# Mutations at the interface of a minibinder and an ArsR-type helix-turn-helix protein

The target is an HTH arsR-type domain-containing protein from unclassified Candidatus Bathyarchaeota, or possibly one domain of it: MSARSKILSVIEAKPSSAKEISGETGLNYSSVLHHLKLLEHEGIVARKGGRPYVWFTTGAGQLRLEQLIKESPH

The starting design is a 91-residue minibinder: MSIEAYETALVLAIEEGNEEGFEQVLLEVATSKKAIENFFKRHKRALEAIARYEVAVDYRGSGLSEEELDKIAERVMERVEEMFKEVAEKQ

In silico complex, binder last:
């Protein structure tokens, strides 16, 4: 399972901080932050708060994932 | 990971308030006191640019002036510099 998929799986179950995501996925904290920024640029995740930020999947991110599943019947 | 991804992660660790995470990220790219100090000097302008960007994103739609956003970014960078010193002193 890719780092991206592991991170999304954690966030979809429960909005989480990068530290929490690192602990649950076993990924290095630096890698988690890197992927979160990529996903944020894509509009798939967003963050709230501060100290710590809590990351969550967006409505647009959820909709895009649903559309990709429909468009890739394989 | 690119060096730019590490620079971004360092700023984000500060914004998360995760001092242990900041140290982890920094030690992935610089493992001695001298290397840490040199990394800060070499990358300070990049870190400043990232801090300004992250603050602009955080306060999008807030109505804050450019001057107010600059002051917030300056505080982020003060904390970044403080953390570089703290990690460097541990080595």
């Amino acid at each position: 399972m890719s780092a991206r998929s592991k991170i999304l799986s954690v966030i979809e179950a429960k909005p989480s901080s990068a530290k929490e995501i690192s602990g649950e996925t076993g990924l290095n904290y630096s890698s988690v932050l890197h992927h979160l920024k990529l996903l944020e640029h894509e509009g798939i995740v967003a963050r709230k708060g501060g100290r710590p930020y809590v990351w969550f999947t967006t409505g647009a991110g959820q909709l895009r994932l649903e559309q990709l599943i429909k468009e890739s019947p394989h | 990971m690119s060096i730019e991804a590490y620079e971004t992660a360092l700023v984000l660790a500060i914004e998360e308030g995760n001092e242990e995470g900041f140290e982890q990220v920094l030690l992935e790219v610089a493992t001695s006191k001298k290397a840490i100090e040199n990394f800060f000097k070499r990358h300070k302008r990049a870190l400043e640019a990232i801090a300004r960007y992250e603050v602009a994103v955080d306060y999008r739609g807030s109505g804050l002036s450019e001057e107010e956003l600059d002051k917030i970014a300056e505080r982020v960078m003060e904390r970044v510099e403080e953390m570089f010193k703290e990690v460097a002193e541990k080595q």

The site on the target comprises a helical surface (Y29, S30, L33, H34 and K37), the strand residues R47 and Y53, and the loop between those two. Binder helix 1 lies across it, helix 2 sits by target Y29 and S30, and helix 3 reaches target K37, R47 and Y53. All structures are predicted, and every binding outcome is inferred from them rather than measured. Each mutant is made from, and compared with, the best design so far.

## Polar contacts on either side of helix 1

N18S shortens a binder loop residue that hydrogen-bonds to target Y29 and rests against its ring. The predicted outcome, relative to the starting design, is a large loss. The mutant cannot be placed reliably on the target, so its contacts are unknown. Serine may lack the reach of the asparagine amide.

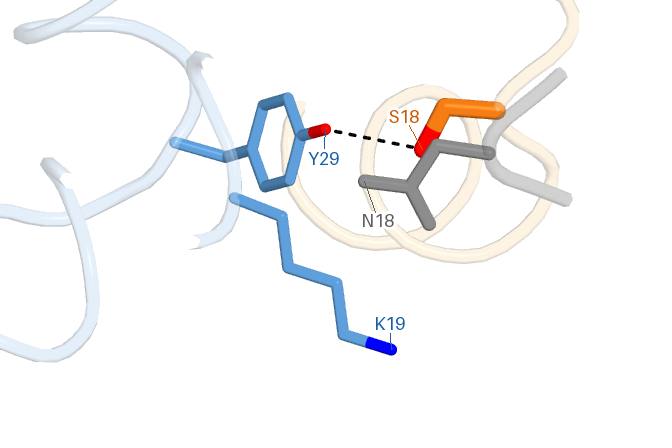
Binder N18S near target K19 and Y29, with the old side chain in gray, the new one in orange and target residues in blue. In every panel, a dashed line is a polar contact in that particular model; a bond that most other predictions lack is treated as absent in the text.

E54I replaces a glutamate in binder helix 3 that forms salt bridges with target K37 and R47. The mutation is predicted to destabilize the complex severely. No dependable binding mode emerges, plausibly because isoleucine offers nothing to these positive charges.

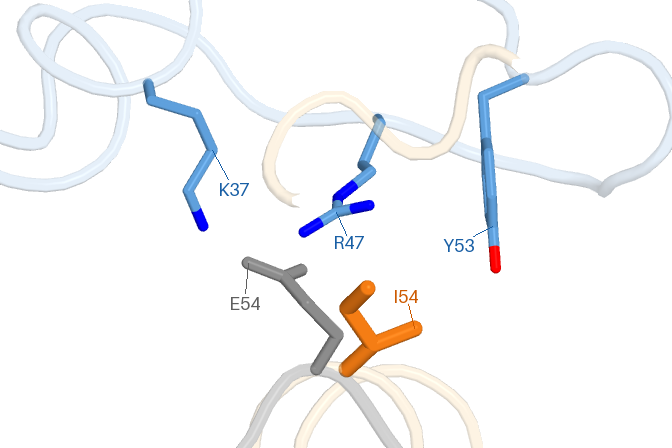
Binder E54I, superimposed on the earlier design's pose, with target K37, R47 and Y53.

## The helical face and the binder's loops

A5V enlarges an alanine in binder helix 1 that lies against target H34. Introducing it is expected to lower binding. Valine still touches H34 and its neighbors gain contacts with target S30 and S31, but binder E15 loses its backbone hydrogen bond to target R51, and binder V25 leaves target Y29. The branched side chain may shift the helix.

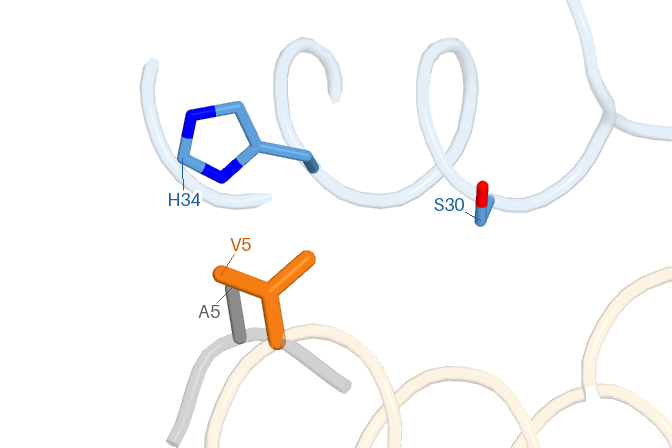
Binder A5V with target S30 and H34.

V25T exchanges a methyl group for a hydroxyl in binder helix 2, where valine contacts target Y29 and S30. So edited, the binder is predicted to bind more strongly, and V25T is carried forward. Threonine keeps only the S30 contact, while binder E28 gains a hydrogen bond to target N28, and binder M1 and A9 reach target S31 and S30, respectively. A polar group of similar size probably suits this polar patch.

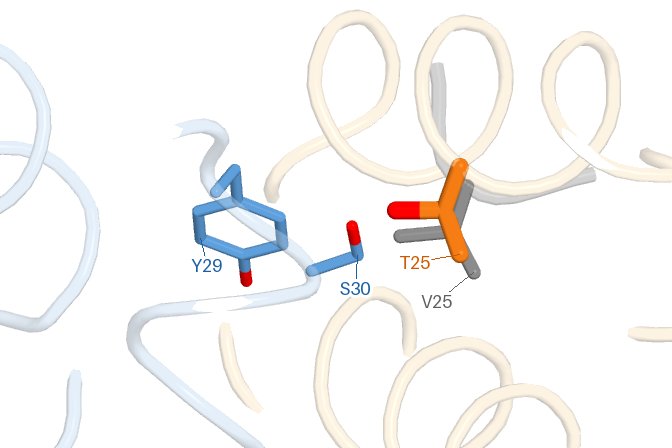
Binder V25T with target Y29 and S30.

S62K places a positive charge on a binder loop where serine has no lasting contact with the target. The mutant is predicted to bind about as well and is not kept. Lysine also stays clear of the target, which likely explains the indifference.

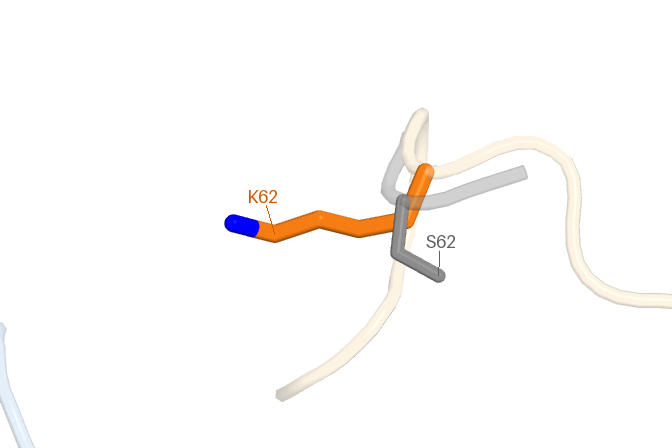
Binder S62K, with no target residue near enough to show.

Y6R replaces a tyrosine in binder helix 1 that only grazes target S30. Against the best design so far, the computed outcome is a large loss. Arginine grazes S30 too, so the contacts do not explain the result. The ring may support the binder's fold, or the added charge may be unwelcome near a basic site.

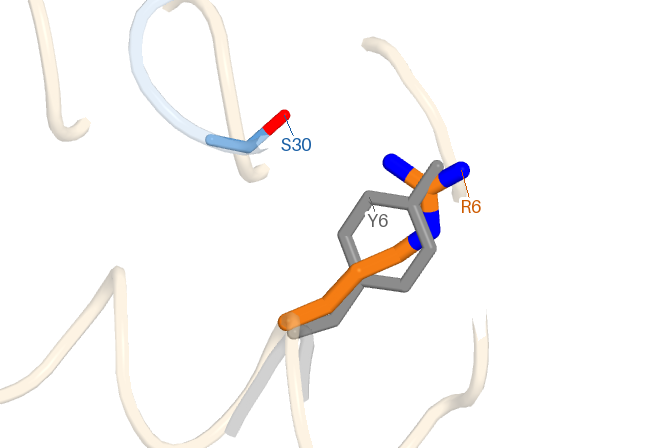
Binder Y6R with target S30.

N18D converts the binder's loop amide, which at this stage rests on target Y29 without a hydrogen bond, into a carboxylate. It strongly destabilizes the modelled complex, leaving the binder's placement uncertain. Aspartate is about the size of asparagine, so the serine and aspartate mutants together suggest a need for the neutral amide itself.

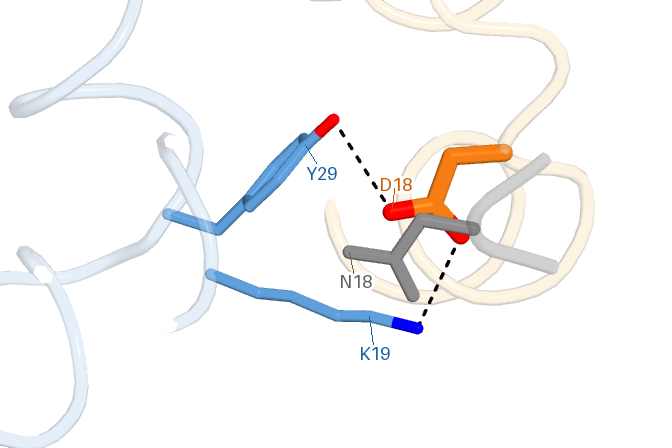
Binder N18D with target K19 and Y29.

S32T adds a methyl group to a binder loop residue that makes no persistent target contact. Introducing it is predicted to raise binding, and it joins V25T in the best design so far. Threonine makes no persistent contact either, so the interface offers no explanation, although an effect on the loop's conformation is possible.

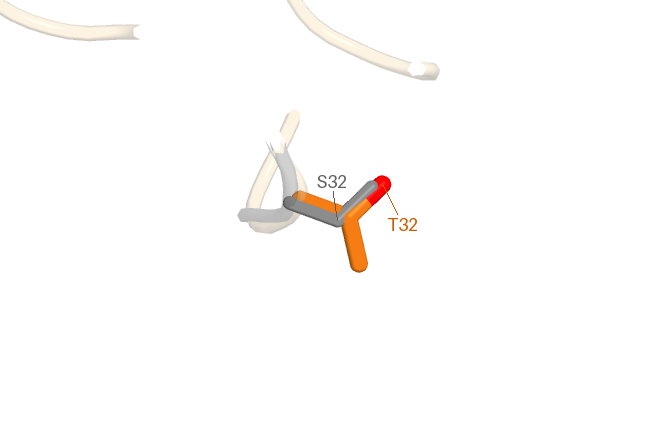
Binder S32T, with no target residue close enough to appear.

## The contact face of helix 1

A9I enlarges a binder alanine that sits against target S30 and L33. With this mutation the binder is expected to bind about as strongly, and alanine stays. Isoleucine additionally reaches target H34, and binder E16 settles against target Y29, but binder A5 loses H34 and binder M1 loses target S31. The gains and losses appear to cancel.

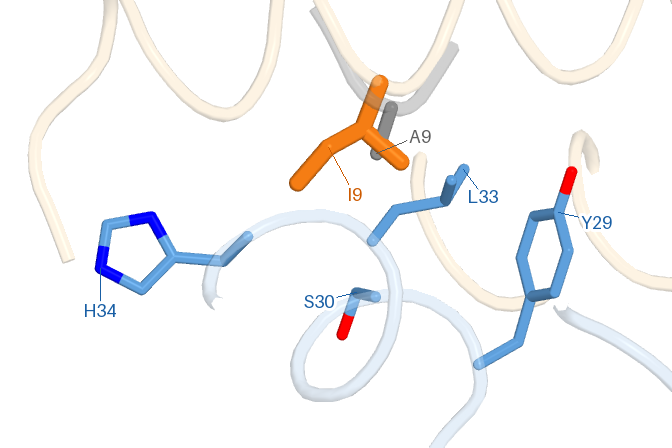
Binder A9I with target Y29, S30, L33 and H34.

L12Q puts an amide where a binder leucine nestles among target L33, K37 and Y53. The mutant is predicted to bind far worse. Glutamine retains only L33, and binder M1, A5 and A9 each give up a contact, although binder N18 now meets target K19 and binder Q24 hydrogen-bonds to target N28. Leucine probably anchors the helix in a nonpolar patch that includes the lysine's aliphatic stem.

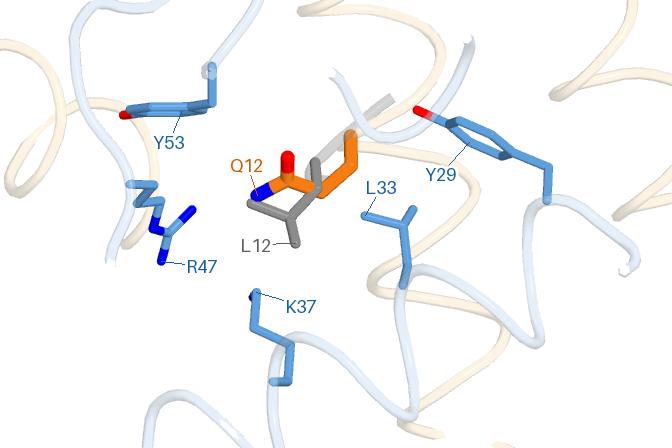
Binder L12Q with target Y29, L33, K37, R47 and Y53.

E15M replaces a binder glutamate that now hydrogen-bonds to target Y53 and lies against it. The predicted outcome is a gain, making E15M/V25T/S32T the best design so far. Methionine keeps the packing without the hydrogen bond, and binder D58 gains a salt bridge with target R47. A flexible nonpolar side chain likely covers the ring without the cost of desolvating a charge.

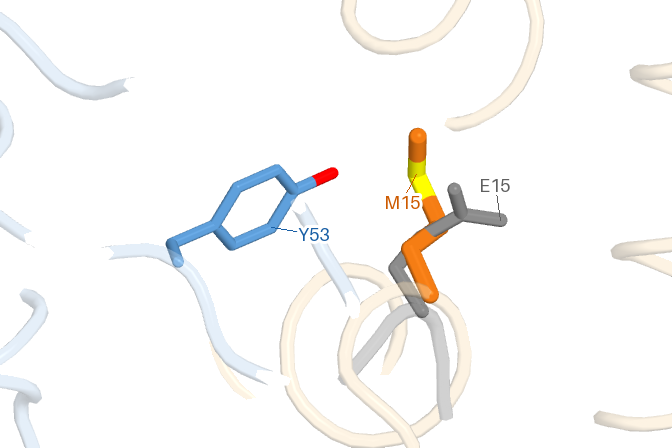
Binder E15M with target Y53.

## Charged contacts and the surrounding surface

E28K reverses the charge of a residue in binder helix 2 that hydrogen-bonds to target N28 and S30. It is computed to destabilize the complex greatly. Lysine merely brushes both residues, and binder A5, Y6 and A9 lose contacts, while binder M15 and E16 gain interactions with target R51. The likely cause is that lysine cannot accept hydrogen bonds as the carboxylate does.

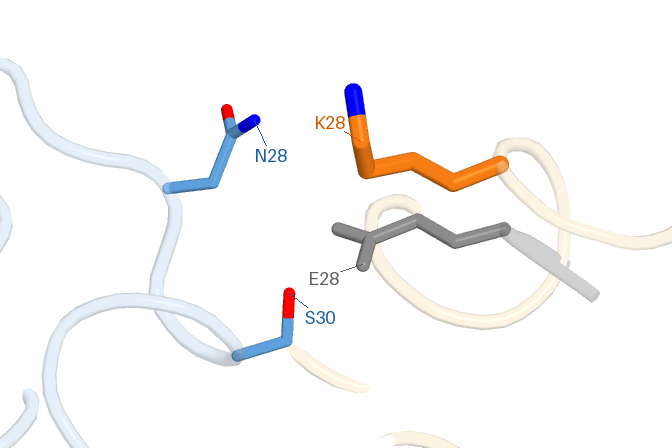
Binder E28K with target N28 and S30.

E54L removes the binder carboxylate that bridges target K37 and R47 while lying near the like charge of target E40. Introducing it is predicted to lower binding sharply. Leucine hardly reaches either basic residue. As isoleucine fares similarly, the salt bridges appear to outweigh any repulsion from E40.

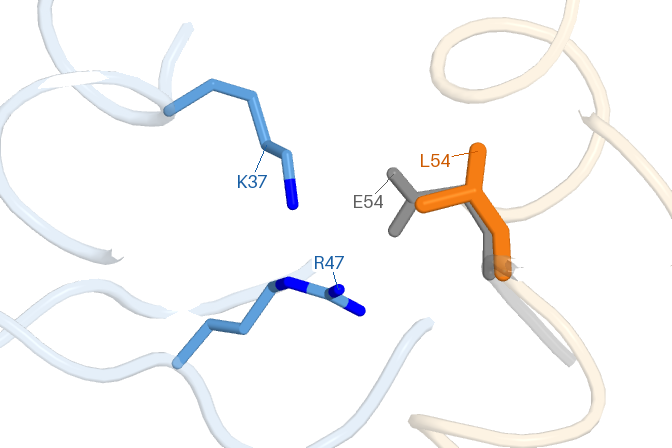
Binder E54L with target K37 and R47.

A9L places leucine at the binder alanine that contacts target S30 and L33. The edited binder is expected to bind about as strongly, and the mutation is not retained. Like isoleucine, leucine reaches target H34 while binder A5 loses it. Binder M1 and Y6 also shed contacts, whereas binder E16 gains packing with target Y29 and binder E54 gains a backbone hydrogen bond with target R47. Bulk here again seems to redistribute contacts without net benefit.

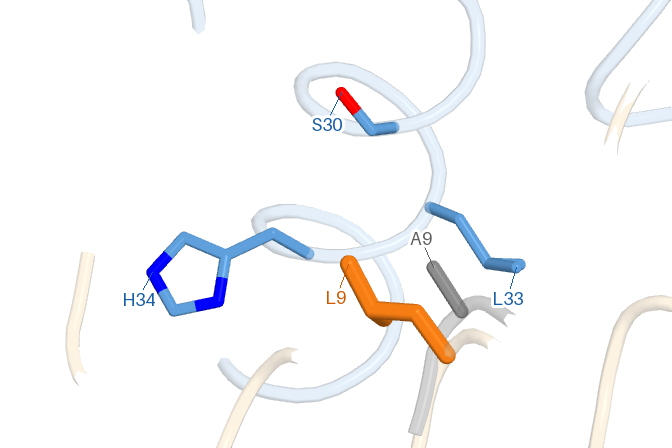
Binder A9L with target S30, L33 and H34.

V57D adds a negative charge to binder helix 3, where valine only skims target E40 and R47. The mutant is predicted to bind about as well, and valine is kept. Aspartate forms a salt bridge with R47 but also approaches E40, so attraction and repulsion may balance.

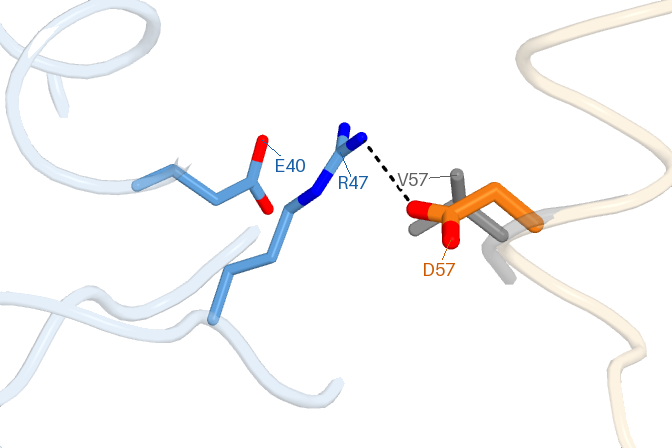
Binder V57D with target E40 and R47.

G17S gives a side chain to a binder loop glycine in marginal contact with target R51. Compared with the best design so far, the computed outcome is a wash, and glycine remains. Serine's contact is just as marginal, which suggests that its hydroxyl finds no useful partner.

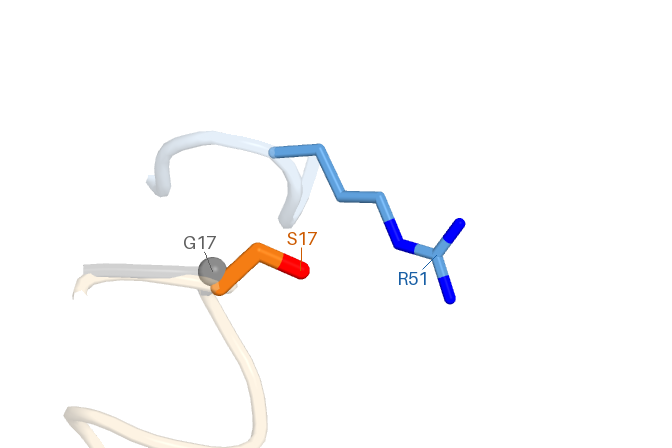
Binder G17S with target R51.

## The whole interface

The best design overall, E15M/V25T/S32T, is predicted to bind far better than the starting design: MSIEAYETALVLAIMEGNEEGFEQTLLEVATTKKAIENFFKRHKRALEAIARYEVAVDYRGSGLSEEELDKIAERVMERVEEMFKEVAEKQ

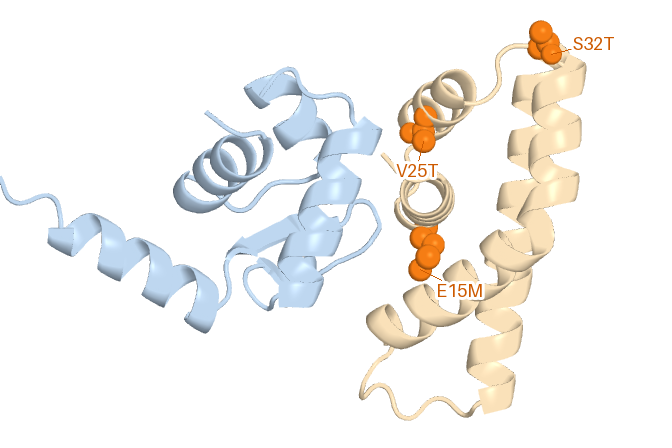
The final complex, with the target in pale blue, the binder in pale orange and the mutated side chains M15, T25 and T32 as orange spheres.

The predictions favor a nonpolar face on binder helix 1, with leucine at position 12 against target L33, K37 and Y53, methionine at 15 on Y53, and a small residue at 5 beside target H34. Around it they favor matched polar groups on the binder: asparagine at 18 on target Y29, threonine at 25 on target S30, glutamate at 28 for target N28 and S30, and glutamate at 54 for target K37 and R47. Binder E16 and D58 also make polar contacts, but their importance is untested. Binder Y6 and T32 are preferred for reasons the contacts do not reveal.

The substitutions tried at binder positions 9, 17, 57 and 62 make little predicted difference. The changes that the predictions argue against are a polar residue at 12, branching at 5, loss of the amide at 18, a positive charge at 6 or 28, and a hydrophobic residue in place of the carboxylate at 54.